Target sequence: MASNRSGRRAFVARTGVAAVGAVSAGCLGRGGDSTGDAEADAGTDESEPVVDVAEATTNDTDPDTWASVSTIRLDAFVGGWVGVEPAHIDRVENPTLVLLEGREYEFTCENRDNVKHNLAIYDAAEEVVDELATGVVADRGETASLTVEATAEMTTYICEHQPVIQRGEIEVIDPDR

Starting binder sequence: GVRIYVSPRKGYLIVIDEEHNSHTAPIPAKREKYSKEEIKAFLREAAKDPENRDLYLRALEEL

Predicted starting complex, target first:
Amino acid sequence: MASNRSGRRAFVARTGVAAVGAVSAGCLGRGGDSTGDAEADAGTDESEPVVDVAEATTNDTDPDTWASVSTIRLDAFVGGWVGVEPAHIDRVENPTLVLLEGREYEFTCENRDNVKHNLAIYDAAEEVVDELATGVVADRGETASLTVEATAEMTTYICEHQPVIQRGEIEVIDPDR
Amino acid sequence: GVRIYVSPRKGYLIVIDEEHNSHTAPIPAKREKYSKEEIKAFLREAAKDPENRDLYLRALEEL
């Protein structure tokens, strides 16, 4: 079955959960350091219903637009992923990602709502590819990262905690076409 | 406390418990936002599930 792909040990995710998010010096150096407690920022209308925050549901999937991309940044919300980088997925809900086979990408997600999230890469059988899955980020402001070498079996990036709502498509294309 | 997320477009009501787990209940999908009164009605309906009743009733009281 495709779920038992032999390559999973060869491409064990280079998890950046702690290394990327927790020690992102930029966040810790914001103004007077820990001045804007994550809890203070997260607590504005905690009791109010949260609505969809994305501005669009489709994005540019032209391979030429994706050819220079090597970093993908996403905001994690219980209502769906919201694109941040590259610019053509900014504010797009569950954007479709176009990756060139054999190229390496840095995926980073940031917890925006104090709901448990992770980031994982799935194939069409809904099984994780090459153990590419982060650990849980549970607190607003925490980040998790994966270093992903794109392979043709990848079809989906997903939060395993909201797997129906928080998932997007990956289209892997042959760069020599 | 508990928190509530509503996606009218996708037809979901989601309650986030104090351990940051999400609990999803289906609601009718529509293009417009739901009023607070409509959300309360959805919480009452979701509370008919005995496994999550206390969570949904608590969300209703906190809304």

The target is a blue (type 1) copper domain-containing protein from Natrialbaceae, and the binder is a 63-residue miniprotein. Every structure and outcome here is computed, and none comes from a binding measurement.

The site is made of target loops. Hydrophobic side chains (Val50, Val78, Val115, Val164, Ile165) lie among acidic ones (Asp52, Glu93) and polar ones (Asn114, Lys116, Gln162). The starting binder meets them mainly with three strands and their connecting loops. Each round is compared with the baseline, the best design up to that point.

## Round 1: Arg9

How does Arg9His affect predicted recognition of the target?

Recognition looks essentially the same. In a binder loop, Arg9 forms salt bridges with the target's Asp52 and Glu93. The shorter, mostly neutral histidine gives these up and rests against the target's Val17 as the binder moves a little. The salt bridges seem dispensable, or the new contact offsets their loss. The baseline keeps arginine.

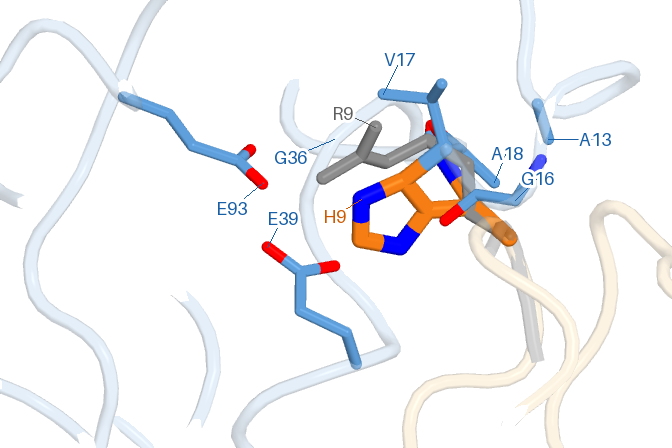
Arg9His, with the old side chain in gray, the new one in orange and target residues, including Val17 and Glu93, in blue. The close-ups each come from a single predicted structure, whose polar contacts are dashed; some don't hold up in repeat predictions, and the text doesn't count them.

## Round 2: Ser22

Does Ser22Leu sacrifice predicted binding strength?

Yes, a great deal. Ser22, on the binder's third strand, sits against the target's Gln162 and hydrogen-bonds to it. With leucine, the binder cannot be placed reliably on the target. Leucine is bulkier and has no hydroxyl, so crowding or the missing bond could be responsible. Serine stays.

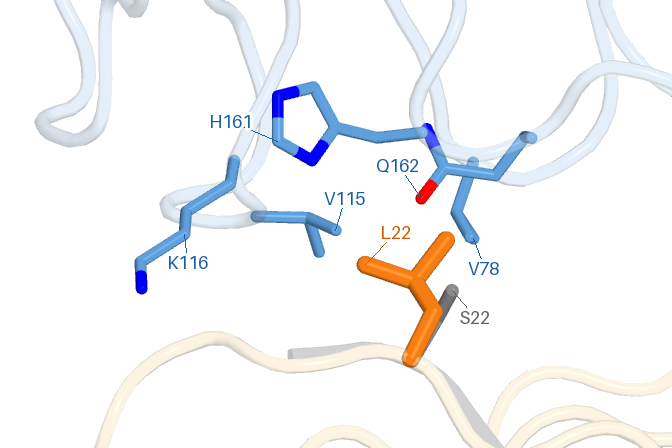
Ser22Leu with the target's Lys116, His161 and Gln162.

## Round 3: Ser22

Is Ser22Val a predicted improvement or a regression over the baseline?

A large regression, again with no dependable binding arrangement. Valine is smaller than leucine, but it is branched close to the backbone and equally unable to hydrogen-bond to the target's Gln162. Together, the results suggest that this spot suits a small, polar side chain. The baseline is unchanged.

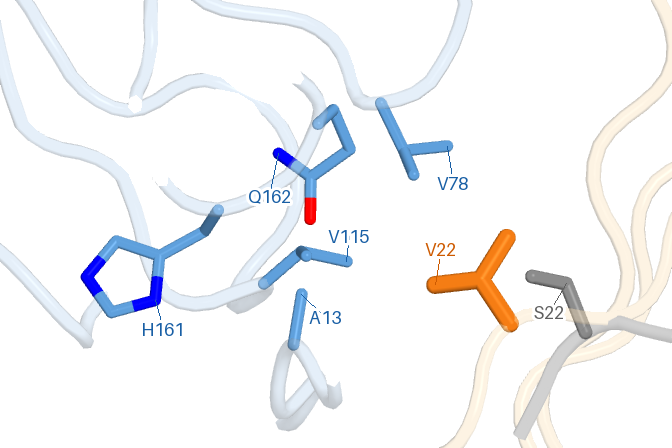
Ser22Val with the target's Val115, His161 and Gln162.

## Round 4: Lys10 and Ser22

Do Lys10Leu and Ser22Asn together leave predicted binding better or worse?

Far worse, and the complex is too uncertain to interpret. The binder's loop residue Lys10 normally pairs with the target's Glu93, hydrogen-bonds to the Gly79 backbone and touches Ile165. Leucine can make neither polar interaction. Asparagine keeps position 22 polar but is larger than serine. Either replacement could be responsible, and neither is kept.

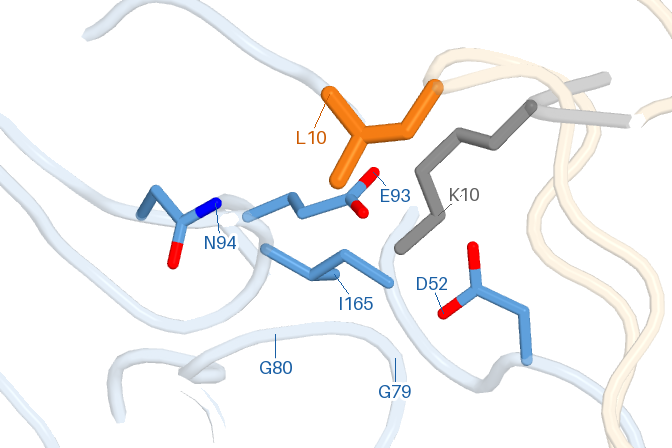
Lys10Leu with the target's Gly79, Glu93 and Ile165.

## Round 5: Thr24

What is the predicted verdict on Thr24Leu?

Neutral. Thr24, on the binder's third strand, only grazes the target's Ile165, whereas leucine settles against both Val164 and Ile165. That is a sensible hydrophobic match, but the binder also moves. Its Arg3 loses a hydrogen bond to the target's Asp113 backbone, and its Tyr5 leaves Val50 and Gly79. Gains and losses may cancel, and threonine remains.

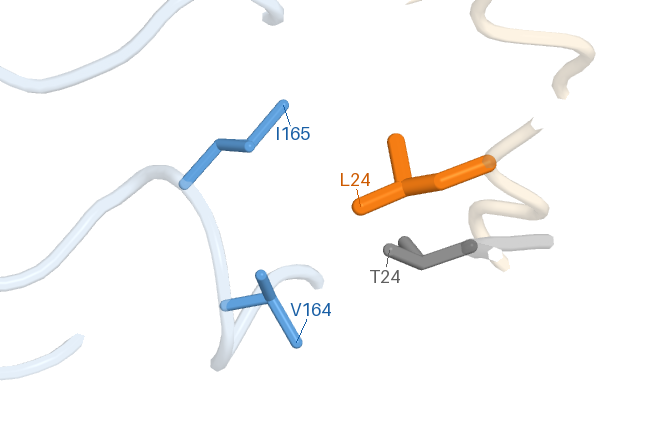
Thr24Leu with the target's Val164 and Ile165.

## Round 6: His20 and Asp49

What do His20Gln and Asp49Asn do to predicted recognition?

Recognition improves, and the pair enters the baseline. On the binder's third strand, glutamine does what histidine did. It hydrogen-bonds to the target backbone at Asn114 and Ala138, lies against Asn114 and Val115, and keeps the main-chain bond with Lys116. Binder loop position 49 has no lasting contact before or after.

As the binder adjusts, its Ile16 reaches the target's Val78, while its Tyr5 leaves Val50 and Gly79. Glutamine's flexible amide may fit better, or removing a negative charge may help near an acidic target. The round cannot separate the two.

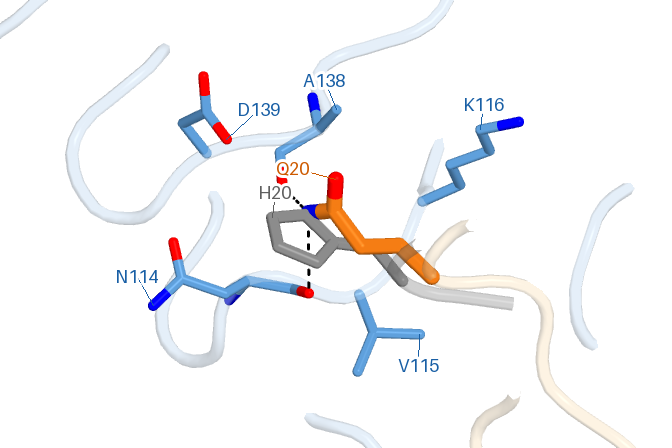
His20Gln with the target's Asn114, Val115, Lys116, Ala138 and Asp139.

## Round 7: Pro26

Is any predicted strength given up with Pro26Lys?

No, strength improves, and Lys26 is carried forward. Neither residue at this third-strand position holds a contact with the target. The binder moves somewhat, losing its Lys10 hydrogen bond to the target's Ile165 backbone and its Ile16 contact with Val78, so the contacts do not explain the gain. A more regular strand without proline, or extra positive charge, might contribute.

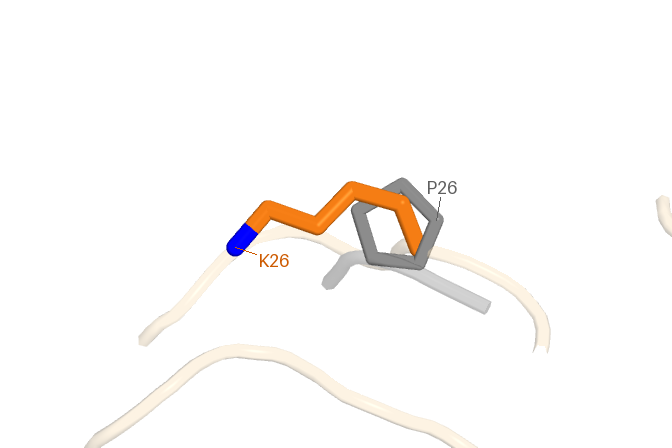
Pro26Lys, with no target residue close enough to be drawn.

## Round 8: Arg3

In predicted binding, is Arg3Leu an improvement or a regression?

A large regression. From the binder's first strand, Arg3 hydrogen-bonds to the target backbone at Asp113 and Asn114 and lies along Asn114. Leucine makes no stable contact, and the binder's Gln20 also loses its close fit against Asn114. Arginine's reach and hydrogen-bond donors probably help secure this edge of the interface, and it is retained.

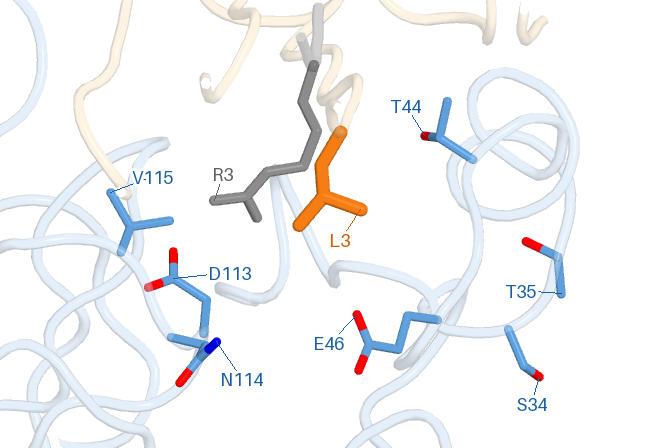
Arg3Leu with the target's Glu46, Asp113, Asn114 and Val115.

## Round 9: Lys10

Does Lys10Phe leave the binder's predicted binding better or worse than the baseline's?

Worse. Lysine's salt bridge to the target's Glu93 and hydrogen bond to the Gly79 backbone both disappear. The binder docks differently, with phenylalanine just brushing Gly79, Glu93 and Asn94. An uncharged ring seems a poor partner for carboxylate and backbone oxygens, so lysine stays.

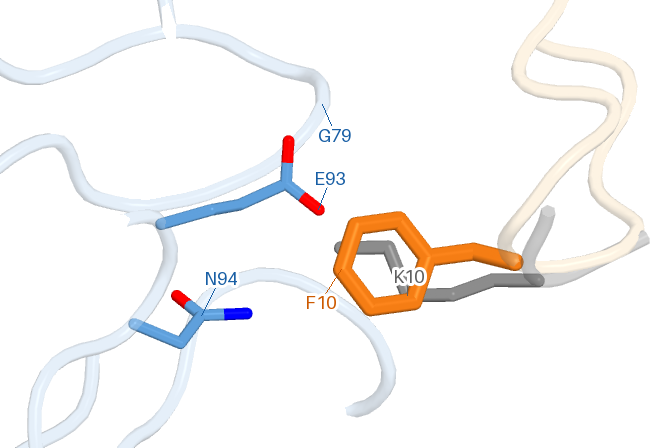
Lys10Phe with the target's Gly79, Glu93 and Asn94.

## Round 10: Val6 and Lys10

And the predicted verdict on Val6Asn with Lys10Pro?

Strongly detrimental, with no trustworthy placement of the binder. In the baseline, Val6 on the binder's first strand makes main-chain hydrogen bonds with the target's Pro49 and Val51 and leans on Val50. Asparagine is less hydrophobic and less suited to a strand. Proline removes the charge that pairs with the target's Glu93 and constrains the binder's loop. Their separate effects are unknown, and both are dropped.

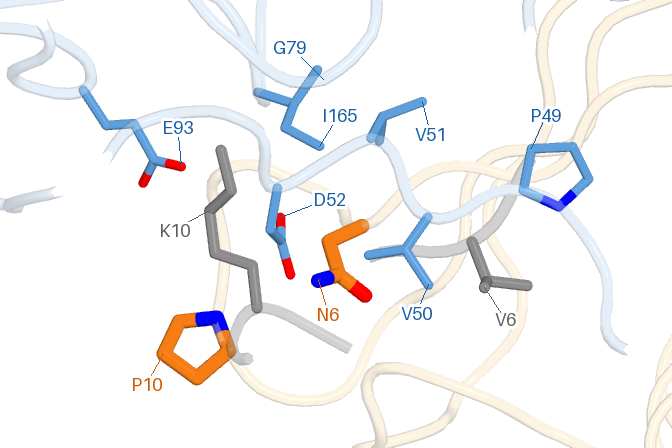
Val6Asn and Lys10Pro with the target's Pro49, Val50, Val51, Gly79 and Glu93.

## Round 11: Tyr5

What effect does Tyr5Ala have on predicted recognition?

Very little. Tyr5, on the binder's first strand, covers the target's Pro49, Val51 and Val78, while alanine merely skims Val78 in a somewhat displaced binder. The ring apparently contributes less than its contacts would suggest. With nothing gained, the baseline keeps tyrosine.

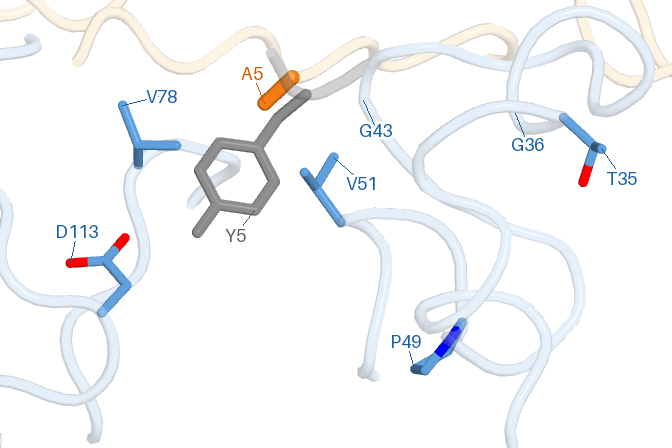
Tyr5Ala with the target's Pro49, Val51 and Val78.

## Round 12: Tyr12

Does Tyr12Glu cost any predicted binding strength?

Yes, strength is sacrificed. Tyr12, on the binder's second strand, lies across the target's Val164 and Ile165. Glutamate keeps only the Val164 contact, and the binder takes a different position. A carboxylate is likely a poor substitute for a broad ring on this hydrophobic surface, and it is not adopted.

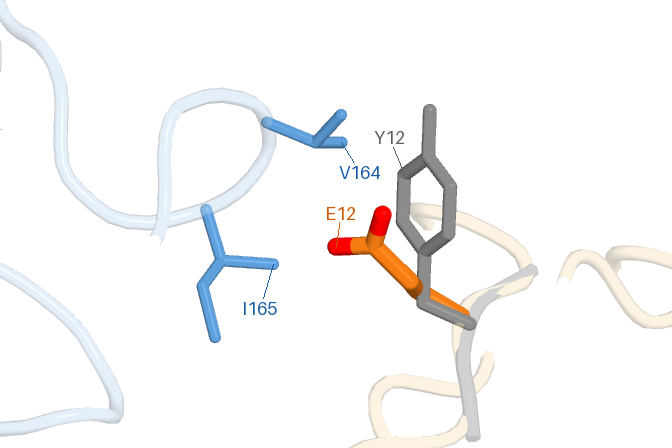
Tyr12Glu with the target's Val164 and Ile165.

## Round 13: Lys33

Is Lys33Met predicted to be a step up or down from the baseline?

Neither; it performs on par. Lys33 sits in a binder loop in glancing contact with the target's Ser47. Methionine has no persistent partner, and the binder moves a little. So peripheral a position probably has little to lose, and it remains lysine.

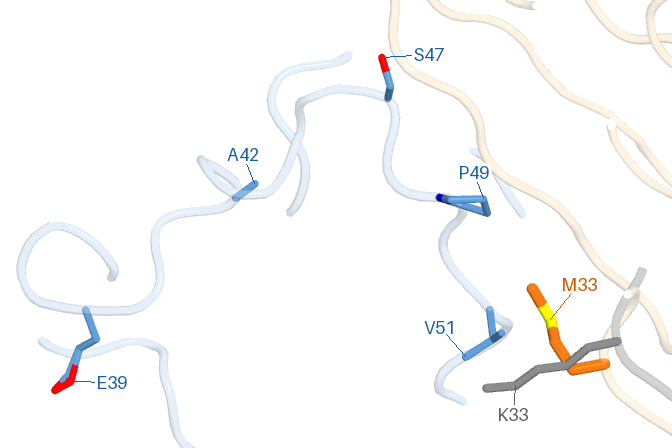
Lys33Met with the target's Ser47 and Pro49.

## Round 14: Ile16

Is binding predicted to be better or worse with Ile16Leu?

Far worse. Both side chains touch the target's Val115 from the binder's second strand, but the surroundings change. The binder's Arg3 loses its bond to the target's Asp113 backbone, its Ile14 leaves Val78, and its Gln20 trades close contact with Asn114 for Lys116. Isoleucine branches nearer the backbone and favors strands, which may keep these neighbors aligned. It stays in place.

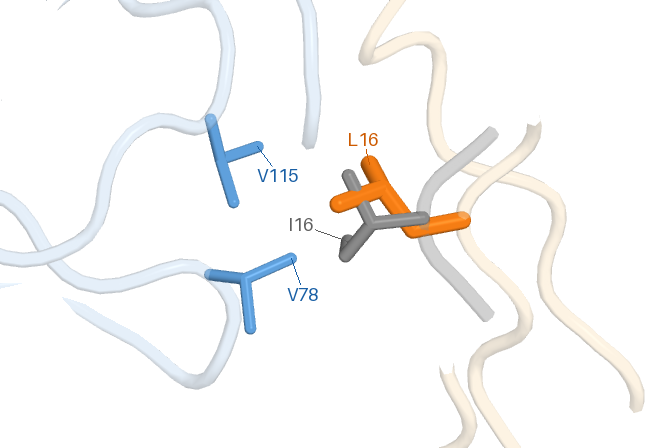
Ile16Leu with the target's Val78 and Val115.

## Round 15: Lys10 and Asn21

What verdict do the predictions give on Lys10Ser with Asn21Tyr?

Strongly detrimental, and no credible complex emerges. Serine lacks the length and charge for the binder's salt bridge to the target's Glu93. Tyrosine puts a large ring on the binder's third strand, where Asn21 hydrogen-bonds to the target's Lys116. The loss fits the other Lys10 results but cannot be assigned to either replacement. Neither is carried forward.

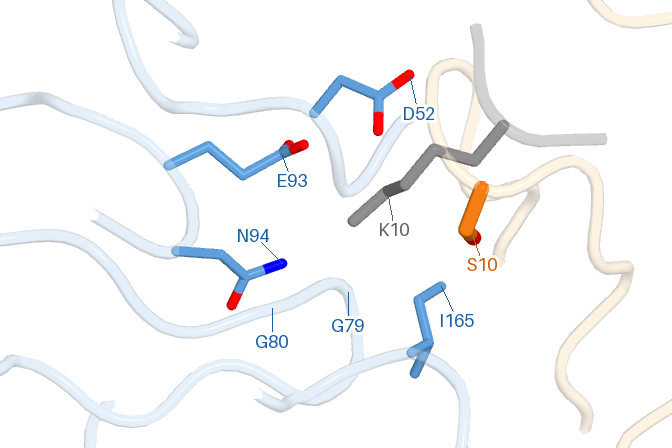
Lys10Ser with the target's Gly79, Glu93 and Ile165.

## Round 16: Ile14

How does predicted recognition respond to Ile14Pro?

It suffers badly, and the binder's placement becomes unreliable. Ile14, on the binder's second strand, fits against the target's Val78 and Ile165. Proline has less reach and lacks the backbone NH used in strand pairing, so it may disturb the binder's fold as well as this contact. Isoleucine is kept.

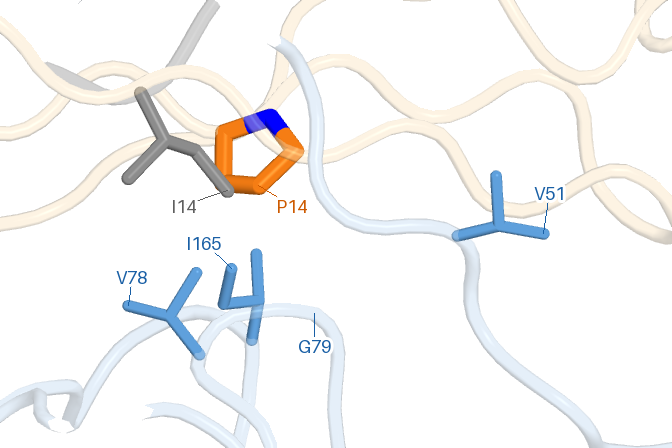
Ile14Pro with the target's Val78 and Ile165.

## Round 17: Ser7

Does Ser7Leu sacrifice predicted strength?

No, strength improves, and Leu7 joins the baseline. Ser7, on the binder's first strand, hydrogen-bonds to the target's Asp52. Leucine gives up that bond and nestles against Ile165, with the binder docked differently. Covering hydrophobic surface may be worth more here than the polar bond, although the new docking could contribute too.

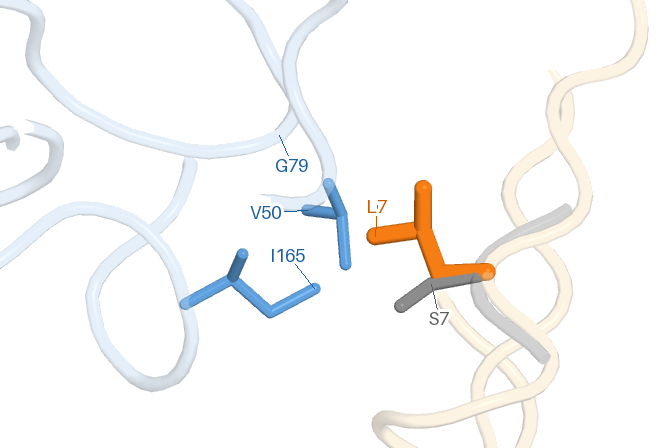
Ser7Leu with the target's Val50, Gly79 and Ile165.

## The resulting design

The best design overall carries Ser7Leu, His20Gln, Pro26Lys and Asp49Asn. It is predicted to bind far better than the starting binder, and its interface is modelled with confidence.

Final binder sequence: GVRIYVLPRKGYLIVIDEEQNSHTAKIPAKREKYSKEEIKAFLREAAKNPENRDLYLRALEEL

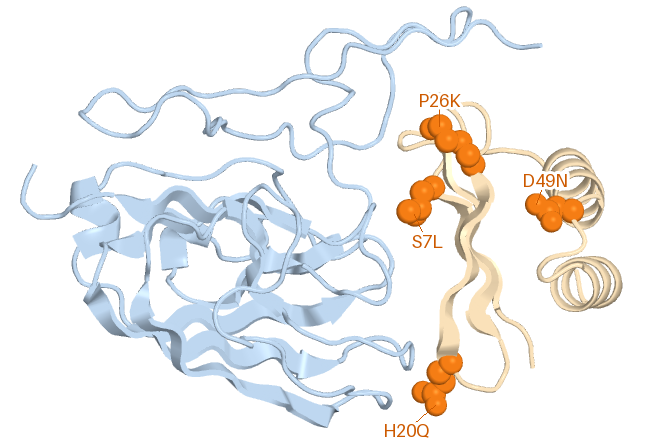
The whole final complex, with the target in pale blue, the binder in pale orange and side chains that differ from the start as orange spheres.

## What this target wants

The predictions favor a hydrophobic center, with binder Leu7, Tyr12, Ile14 and Ile16 covering the target's Val78, Val115, Val164 and Ile165. Shape matters along with greasiness, since even leucine is a poor stand-in for Ile16.

Around that center, they favor well-matched polar side chains. Binder Arg3 supplies a long hydrogen-bond donor for the target backbone at Asp113 and Asn114, and Lys10 a positive charge for Glu93 and a donor for Gly79. The small hydroxyl of Ser22 serves Gln162 and, in the final model, the His161 backbone. Binder Gln20 bonds to the target's Asn114, Ala138 and Asp139, and Asn21 to Lys116, though neither position is tested alone. Lys26 is favored for reasons the contacts leave open, while binder positions 5, 9, 24 and 33 tolerate the replacements tried.

The predictions argue against hydrophobic replacements at binder positions 3, 10 and 22, a negative charge at 12 and proline at 14. They favor adding hydrophobic contact near the target's Ile165 where the surrounding hydrogen bonds to its backbone can be kept.